The site on 3-hydroxylacyl-ACP dehydratase from Ottowia posed a mixed chemical problem. Its β-strands offered backbone hydrogen bonds amid hydrophobic side chains and arginines, while nearby loops and a helix combined methionines with polar and charged groups. An 87-residue minibinder had to accommodate both surfaces. Nothing here was measured: every structure and every effect is a prediction.

Target sequence, possibly one domain of the enzyme: MNHPETSSAWPGVAGQGHDWIAARVPHQGTMCLLDRVLNASPDAIRCAATSHRAAHHPMRQHGRLGAACGVEYAAQAMALHGALQAEQRGLPRPRRGLLVSVRGVTLHVARLDDVAGEITVMAQCEAESVDLCQYAFALHAGERPLVEGRATVMLDVSGPDSP

Starting binder: EVVIEITADRRRRDDGTIKIDIDFTFFDDEPDDDFYPIVLVDDDDELFVFFRLRNNPRRVFFDLEKRGAPNTFRLNDDGDFELVRRV

This is the structural model for those sequences.
């Protein structure tokens, strides 16, 4: 007997495309690296991207897109997840998110620009406080691992006493 | 004024994978509302930070020692990060 999925995915989010994502994050134009949402829930988000193949990717150096750029892909997925969490809670979107650390980042490949097909970007929230979120993240092409690690993001939410 | 201190460690593992740990220490008294993306490129021993003011990404290249002292950058009035010399 097949078990139904037990995740509590947010309805109406899966399948949303690049413009929908760009409206919810500050990244615009070619700096918005994600193509669409695959799944999103209170504790995790998965997105798909093909921008790593683009010759004019803004983060290419010497004709290559280095695998450490996977951290930026993950950061954008985390920013989108944070915006969606605020929306679901009826809270204002955070004014900004700051990446304060990445740890255990493992590069399984040297570069992303030659990875065929679509990549998936997953971020899973492992700990949350008022102004900090810790995520585990991973990028894959199919079952092939590309980049993984953990990140801590500090959310800046304006209060009445903030300047 | 915004100042960012970056400490990075990059090492090759025995299995051929590369491990990276980075800490960003953010010293600020009122940064803008926009994201300041901090992005790493780790090919050929170059490490650089992109920053974005609104829709204009800019690249700043700086050479970080793999196990060296922290590198400190200040956001200037033109929206560029400058290396700050330590006292």
């Amino acid at each position: 007997m097949n078990h139904p999925e037990t995740s509590s995915a947010w309805p109406g989010v899966a399948g949303q495309g690049h413009d929908w994502i760009a409206a919810r994050v500050p990244h615009q134009g070619t700096m918005c690296l994600l193509d669409r949402v695959l799944n999103a829930s209170p504790d995790a988000i998965r997105c798909a991207a093909t921008s790593h193949r683009a010759a004019h990717h803004p983060m290419r150096q010497h004709g290559r897109l280095g695998a450490a750029c996977g951290v930026e892909y993950a950061a954008q997925a985390m920013a989108l997840h944070g915006a969606l969490q605020a929306e679901q809670r009826g809270l204002p979107r955070p004014r900004r998110g700051l990446l304060v650390s990445v740890r255990g980042v493992t590069l399984h490949v040297a570069r992303l620009d030659d990875v065929a097909g679509e990549i998936t970007v997953m971020a899973q929230c492992e700990a949350e406080s008022v102004d900090l979120c810790q995520y585990a993240f991973a990028l894959h092409a199919g079952e092939r691992p590309l980049v993984e690690g953990r990140a801590t993001v500090m959310l800046d939410v304006s209060g009445p006493d903030s300047p | 004024e915004v100042v960012i201190e970056i400490t990075a460690d990059r090492r090759r593992r025995d299995d051929g994978t590369i491990k990276i740990d980075i800490d960003f220490t953010f010293f600020d008294d009122e940064p803008d509302d926009d994201f300041y993306p901090i992005v790493l490129v780790d090919d050929d021993d170059e490490l650089f930070v992109f920053f974005r003011l609104r829709n204009n990404p800019r690249r700043v290249f700086f050479d970080l020692e793999k196990r060296g002292a922290p590198n400190t950058f200040r956001l200037n009035d033109d929206g560029d990060f400058e290396l700050v010399r330590r006292v």

Each mutant was made from, and compared with, the best design so far, called the template. Replacements came in groups, so their individual effects could only be inferred. Residues belong to the binder unless labelled as the target's.

## Mutant 1

With p.Asp23His and p.Asp42Ser, the design scored below the starting template. Asp23, in strand 2, had formed a salt bridge with target Arg103, which a mostly neutral histidine would struggle to replace. Asp42, in strand 3, had only grazed the target. The mutant could not be docked with confidence, so its contacts were unknown.

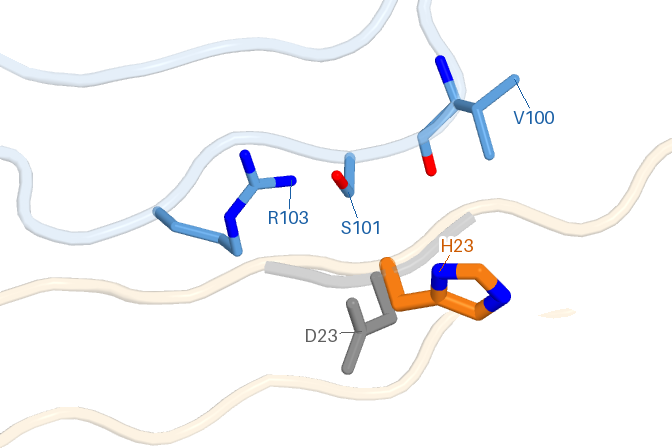
p.Asp23His near target Val100, Ser101 and Arg103, with the old side chain gray, the new one orange and target residues blue. Each close-up shows one of several predicted models, with close polar atoms joined by dashes; the text follows the consensus of the predictions, so the two can differ.

## Mutant 2

The pair p.Asp23Tyr and p.Pro57Phe was inferior by the score. It removed the same carboxylate, along with a loop proline that had rested on target Met31. Again no reliable placement emerged. Both mutants were consistent with a need for negative charge opposite target Arg103, though neither isolated it.

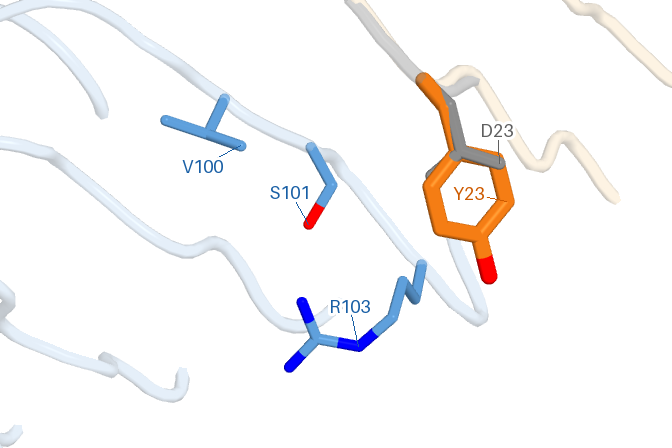
p.Asp23Tyr near target Val100, Ser101 and Arg103.

## Mutant 3

Combining p.Ile20Leu with p.Arg52Tyr gave a mutant that scored above the template and replaced it. In strand 2, Leu20 kept the backbone bond to target Val105 and packed against both target Val105 and Leu107, where isoleucine had packed only against the latter. In strand 4, Tyr52 gave up arginine's hydrogen bond and packing with target Pro26 to lie against target Met31. Better hydrophobic fit at either position could explain the gain.

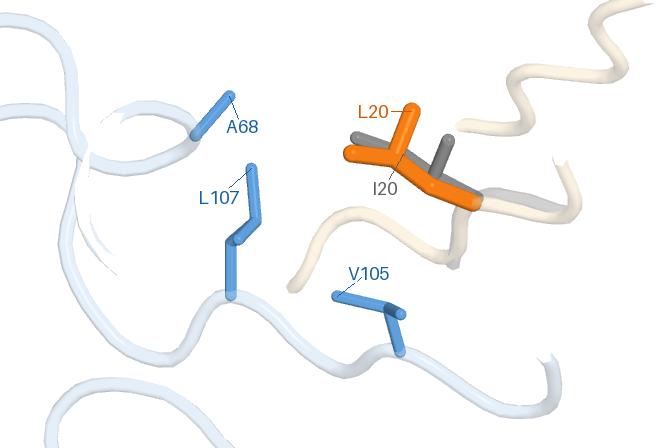
p.Ile20Leu with target Ala68, Val105 and Leu107.

## Mutant 4

The mutant carrying p.Ile18Asn and p.Asp43Glu scored below the template. Asn18, in strand 2, retained the backbone bond to target Leu107 but lost isoleucine's packing against it. Glu43, in strand 3, preserved the salt bridge with target Arg64, leaving the polar amide beside a leucine as the likelier cost.

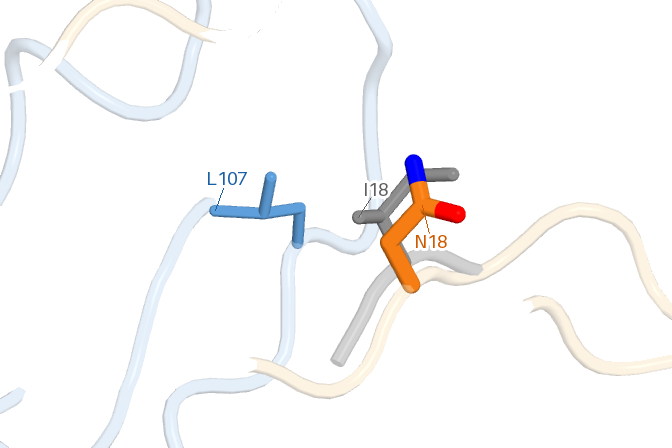
p.Ile18Asn beside target Leu107.

## Mutant 5

After p.Leu20Gly and p.Phe24Pro, the design was far inferior by the score, and its position on the target was uncertain. Both lay in strand 2. Glycine removed the side chain covering target Val105 and Leu107. Proline removed the ring on target Leu99 and Val100, and lacked an amide hydrogen for pairing with the latter. Both residues also tend to destabilize β-strands.

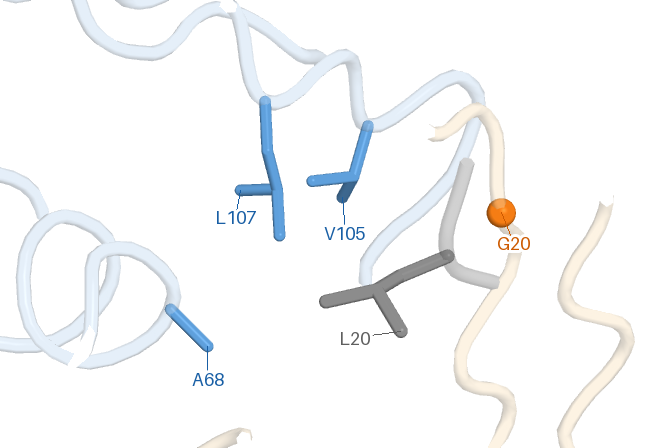
p.Leu20Gly with target Ala68, Val105 and Leu107.

## Mutant 6

Together, p.Asp21Phe and p.Asp33Ser scored below the template. Asp21, in strand 2, had lain against target Arg103 and hydrogen-bonded to the backbone of target Gly104, whereas phenylalanine found no lasting contact. Ser33, in a loop, made new hydrogen bonds to target Arg96, apparently too little to compensate.

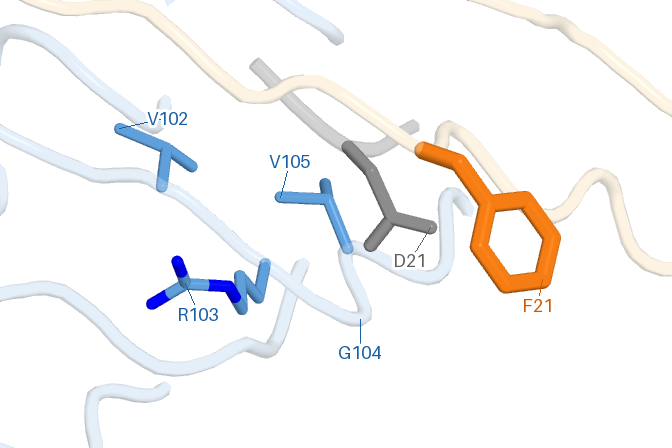
p.Asp21Phe beside target Val102, Arg103, Gly104 and Val105.

## Mutant 7

The replacements p.Leu20Tyr and p.Pro31Asp were inferior by the score. Tyr20 added a backbone bond to target Gly104 but stopped packing on target Val105, so the ring may have fitted less well than leucine. In the loop, Asp31 traded proline's backbone bond to target Arg95 and contact with target Pro160 for a salt bridge to that arginine.

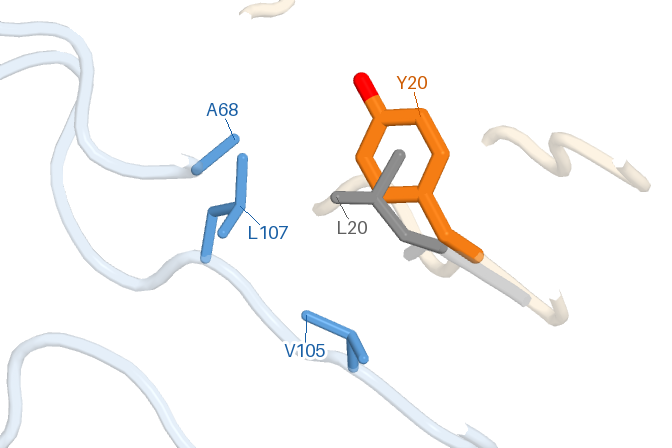
p.Leu20Tyr with target Ala68, Val105 and Leu107.

## Mutant 8

Introducing p.Thr17Tyr and p.Val41Ile left the design scoring below the template. Tyr17, in strand 2, touched target Thr106 and His108 as threonine had, and Ile41, in strand 3, packed more closely on target Ala68. Lys19 and Ile38 lost packing elsewhere, but the contacts offered no clear explanation.

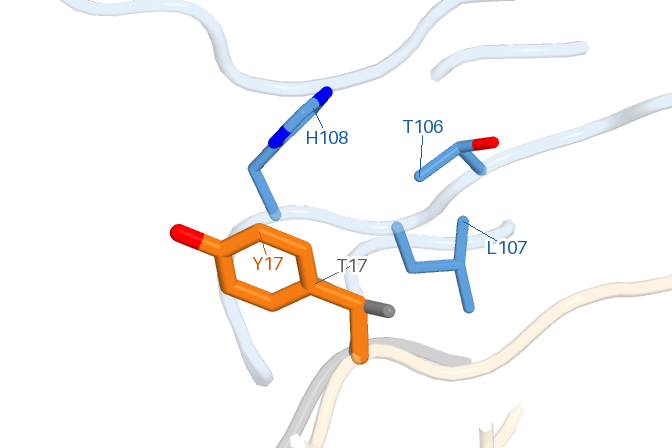
p.Thr17Tyr beside target Thr106, Leu107 and His108.

## Mutant 9

A mutant with p.Lys19Thr, p.Ile22Val and p.Phe26Tyr scored far above the template and took its place. All three lay in strand 2. Thr19 gave up lysine's hydrogen bond to target Thr106, though threonine generally suits β-strands. Val22 kept its backbone bond and packing with target Val102 and added a backbone bond to target Arg103. Tyr26 stayed on target Leu98 while gaining packing on target Leu99 and a hydrogen bond to its backbone, plausibly through the new hydroxyl. Elsewhere, Val39 settled on target Met59 and Glu72. The credit could not be divided.

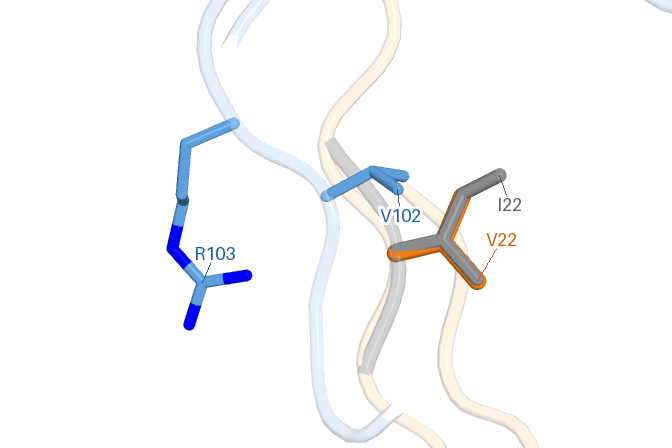
p.Ile22Val beside target Val102 and Arg103.

## Mutant 10

With p.Thr17Tyr, p.Ile18Trp and p.Tyr26Leu, all in strand 2, the design scored far below the template. Tyr17 gained packing on target Leu107 and His108, but Trp18 kept only its backbone bond to target Leu107, perhaps being too bulky to nestle against it. Leu26 still touched target Leu98 but lost both of tyrosine's interactions with target Leu99.

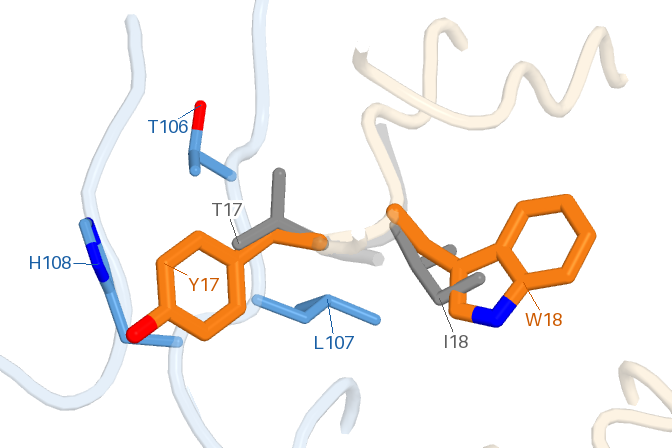
p.Ile18Trp and p.Thr17Tyr beside target Thr106, Leu107 and His108.

## Mutant 11

The combination of p.Tyr26Glu, p.Val39Glu and p.Leu40Phe was far inferior by the score. Glu26 had no persistent contact where tyrosine had covered two target leucines. In strand 3, Glu39 replaced packing on target Met59 and Glu72 with a negative charge near that glutamate, probably causing repulsion. Phe40 packed on target Ala68, but neighbouring Asp42 lost its backbone-directed hydrogen bonds to target Ala67 and Ala68.

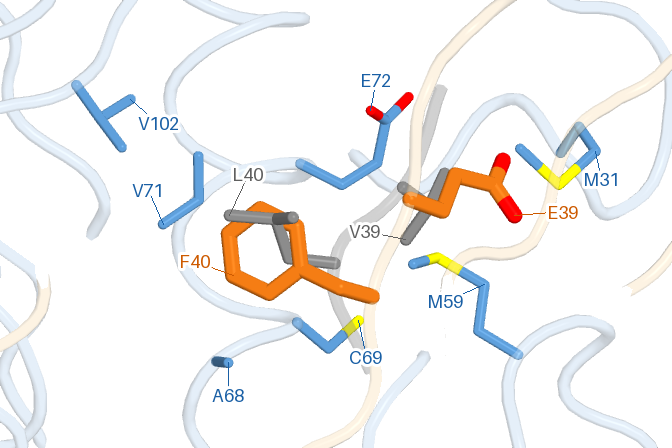
p.Val39Glu and p.Leu40Phe among target Met31, Met59, Ala68, Val71 and Glu72.

## Mutant 12

Adding p.Asp29Leu and p.Phe48Gln produced a design superior by the score, which became the template. Neither old side chain had engaged the target consistently. Leu29, in a loop, packed against target Arg96, whose long aliphatic stem can suit a hydrophobic partner. Gln48, in strand 4, hydrogen-bonded to target Gln61. These additions may have outweighed the loss of Val22's extra backbone bond and Tyr26's packing on target Leu99.

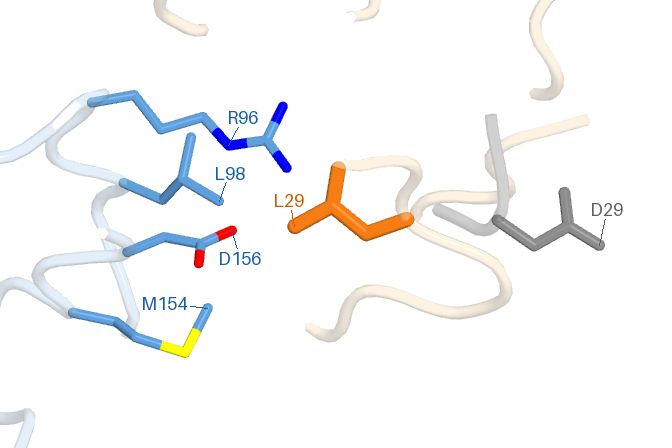
p.Asp29Leu near target Arg96, Leu98 and Met154.

## Mutant 13

The design bearing p.Leu47Ile and p.Phe50Ile, both in strand 4, scored below the template. Position 47 lost only a marginal contact with target Ala68. Phe50 had spanned target Met31 and Met59, whereas the smaller isoleucine reached only the latter. Methionines pack well against aromatic rings, so losing this one plausibly mattered.

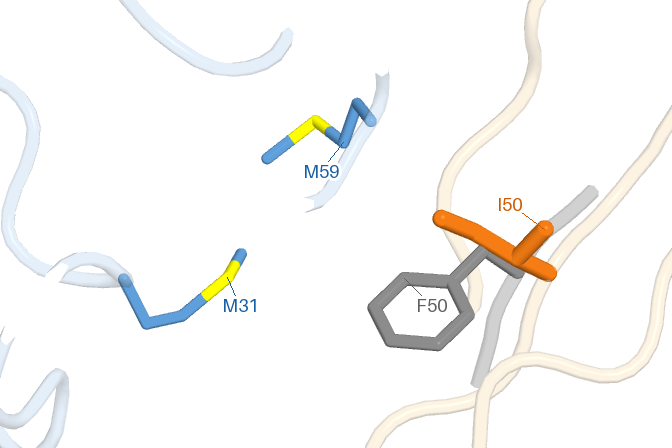
p.Phe50Ile with target Met31 and Met59.

## Mutant 14

Pairing p.Leu40Ala with p.Arg59Val was inferior by the score. Leu40, in strand 3, had brushed four target residues, and alanine brushed only target Ala68. The loop residue Arg59 had packed on target Pro58 and hydrogen-bonded to its backbone, while the short, nonpolar valine scarcely reached it. Val39 also lost its packing, suggesting a wider shift.

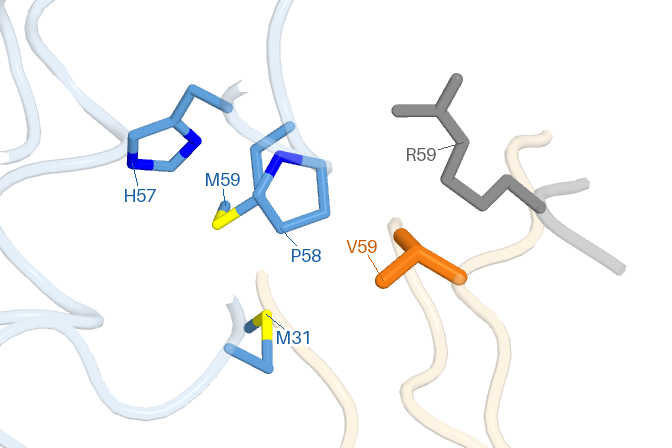
p.Arg59Val near target Met31, His57, Pro58 and Met59.

## Mutant 15

A mutant containing p.Ile18Val, p.Pro31Glu and p.Gln48Trp scored below the template. Val18 preserved the contacts with target Leu107, and Glu31 kept the backbone bond to target Arg95 while adding packing. Trp48 exchanged the hydrogen bond to target Gln61 for packing on it and target His62. That exchange, or lost packing at Val39 and Asp42, may have been responsible.

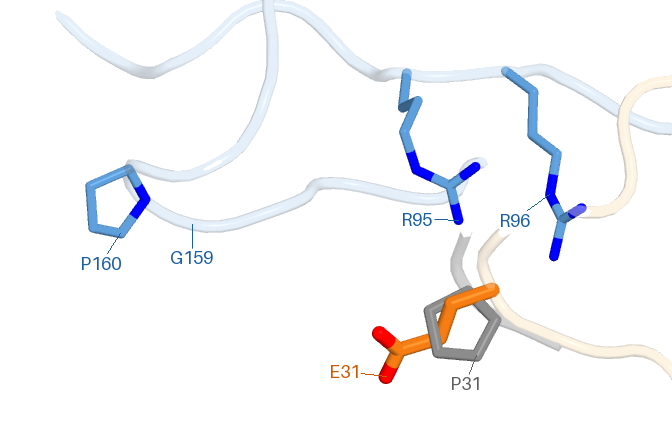
p.Pro31Glu near target Arg95, Arg96, Gly159 and Pro160.

## Mutant 16

With p.Tyr26Ser and p.Arg54Lys, the mutant scored far below the template. Ser26 hardly reached target Leu98 and lost the hydrogen bond to target Leu99, suggesting that a hydroxyl was of little use without the ring to position it. In the loop, Lys54 did not maintain arginine's packing on target Gln28.

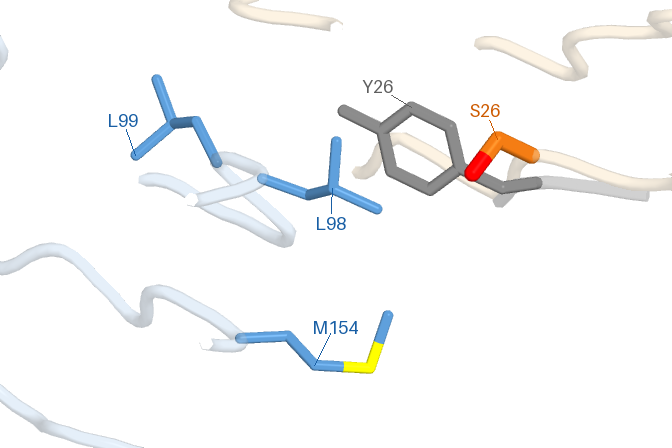
p.Tyr26Ser near target Leu98, Leu99 and Met154.

## The resulting design

Mutant 12 was the best overall and scored far above the start, with a confidently predicted interface. It carried p.Lys19Thr, p.Ile20Leu, p.Ile22Val, p.Phe26Tyr, p.Asp29Leu, p.Phe48Gln and p.Arg52Tyr.

Final binder: EVVIEITADRRRRDDGTITLDVDFTYFDLEPDDDFYPIVLVDDDDELQVFFYLRNNPRRVFFDLEKRGAPNTFRLNDDGDFELVRRV

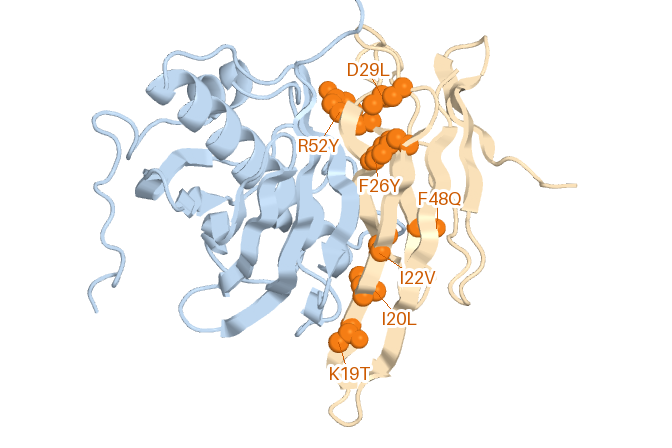
The final complex, with the target pale blue, the binder pale orange and side chains that differ from the start as orange spheres.

## What the predictions favored

The predictions favored an intact strand 2, with Ile18, Leu20, Val22 and Phe24 pairing with and packing on target Leu107, Val105, Val102 and Val100, respectively. Medium-sized aliphatic side chains suited the first three positions, and Asp21 and Asp23 complemented target Arg103. Tyr26 supplied a ring for target Leu98 and a hydrogen bond to target Leu99. Every mutant replacing it scored far below its template, though always with other changes.

Beyond that strand, the favored arrangement put Val39 and aromatic Phe50 and Tyr52 over target Met59 and Met31, with Leu29 against target Arg96. Polar partners completed it: Asp42 for the backbone of target Ala67 and Ala68, Asp43 for target Arg64, Gln48 for target Gln61, and Arg59 for the backbone of target Pro58.

The results argued against glycine or proline in the pairing strand, bulky rings at positions 18 and 20, removing the aspartates near target Arg103, and placing negative charge beside target Glu72.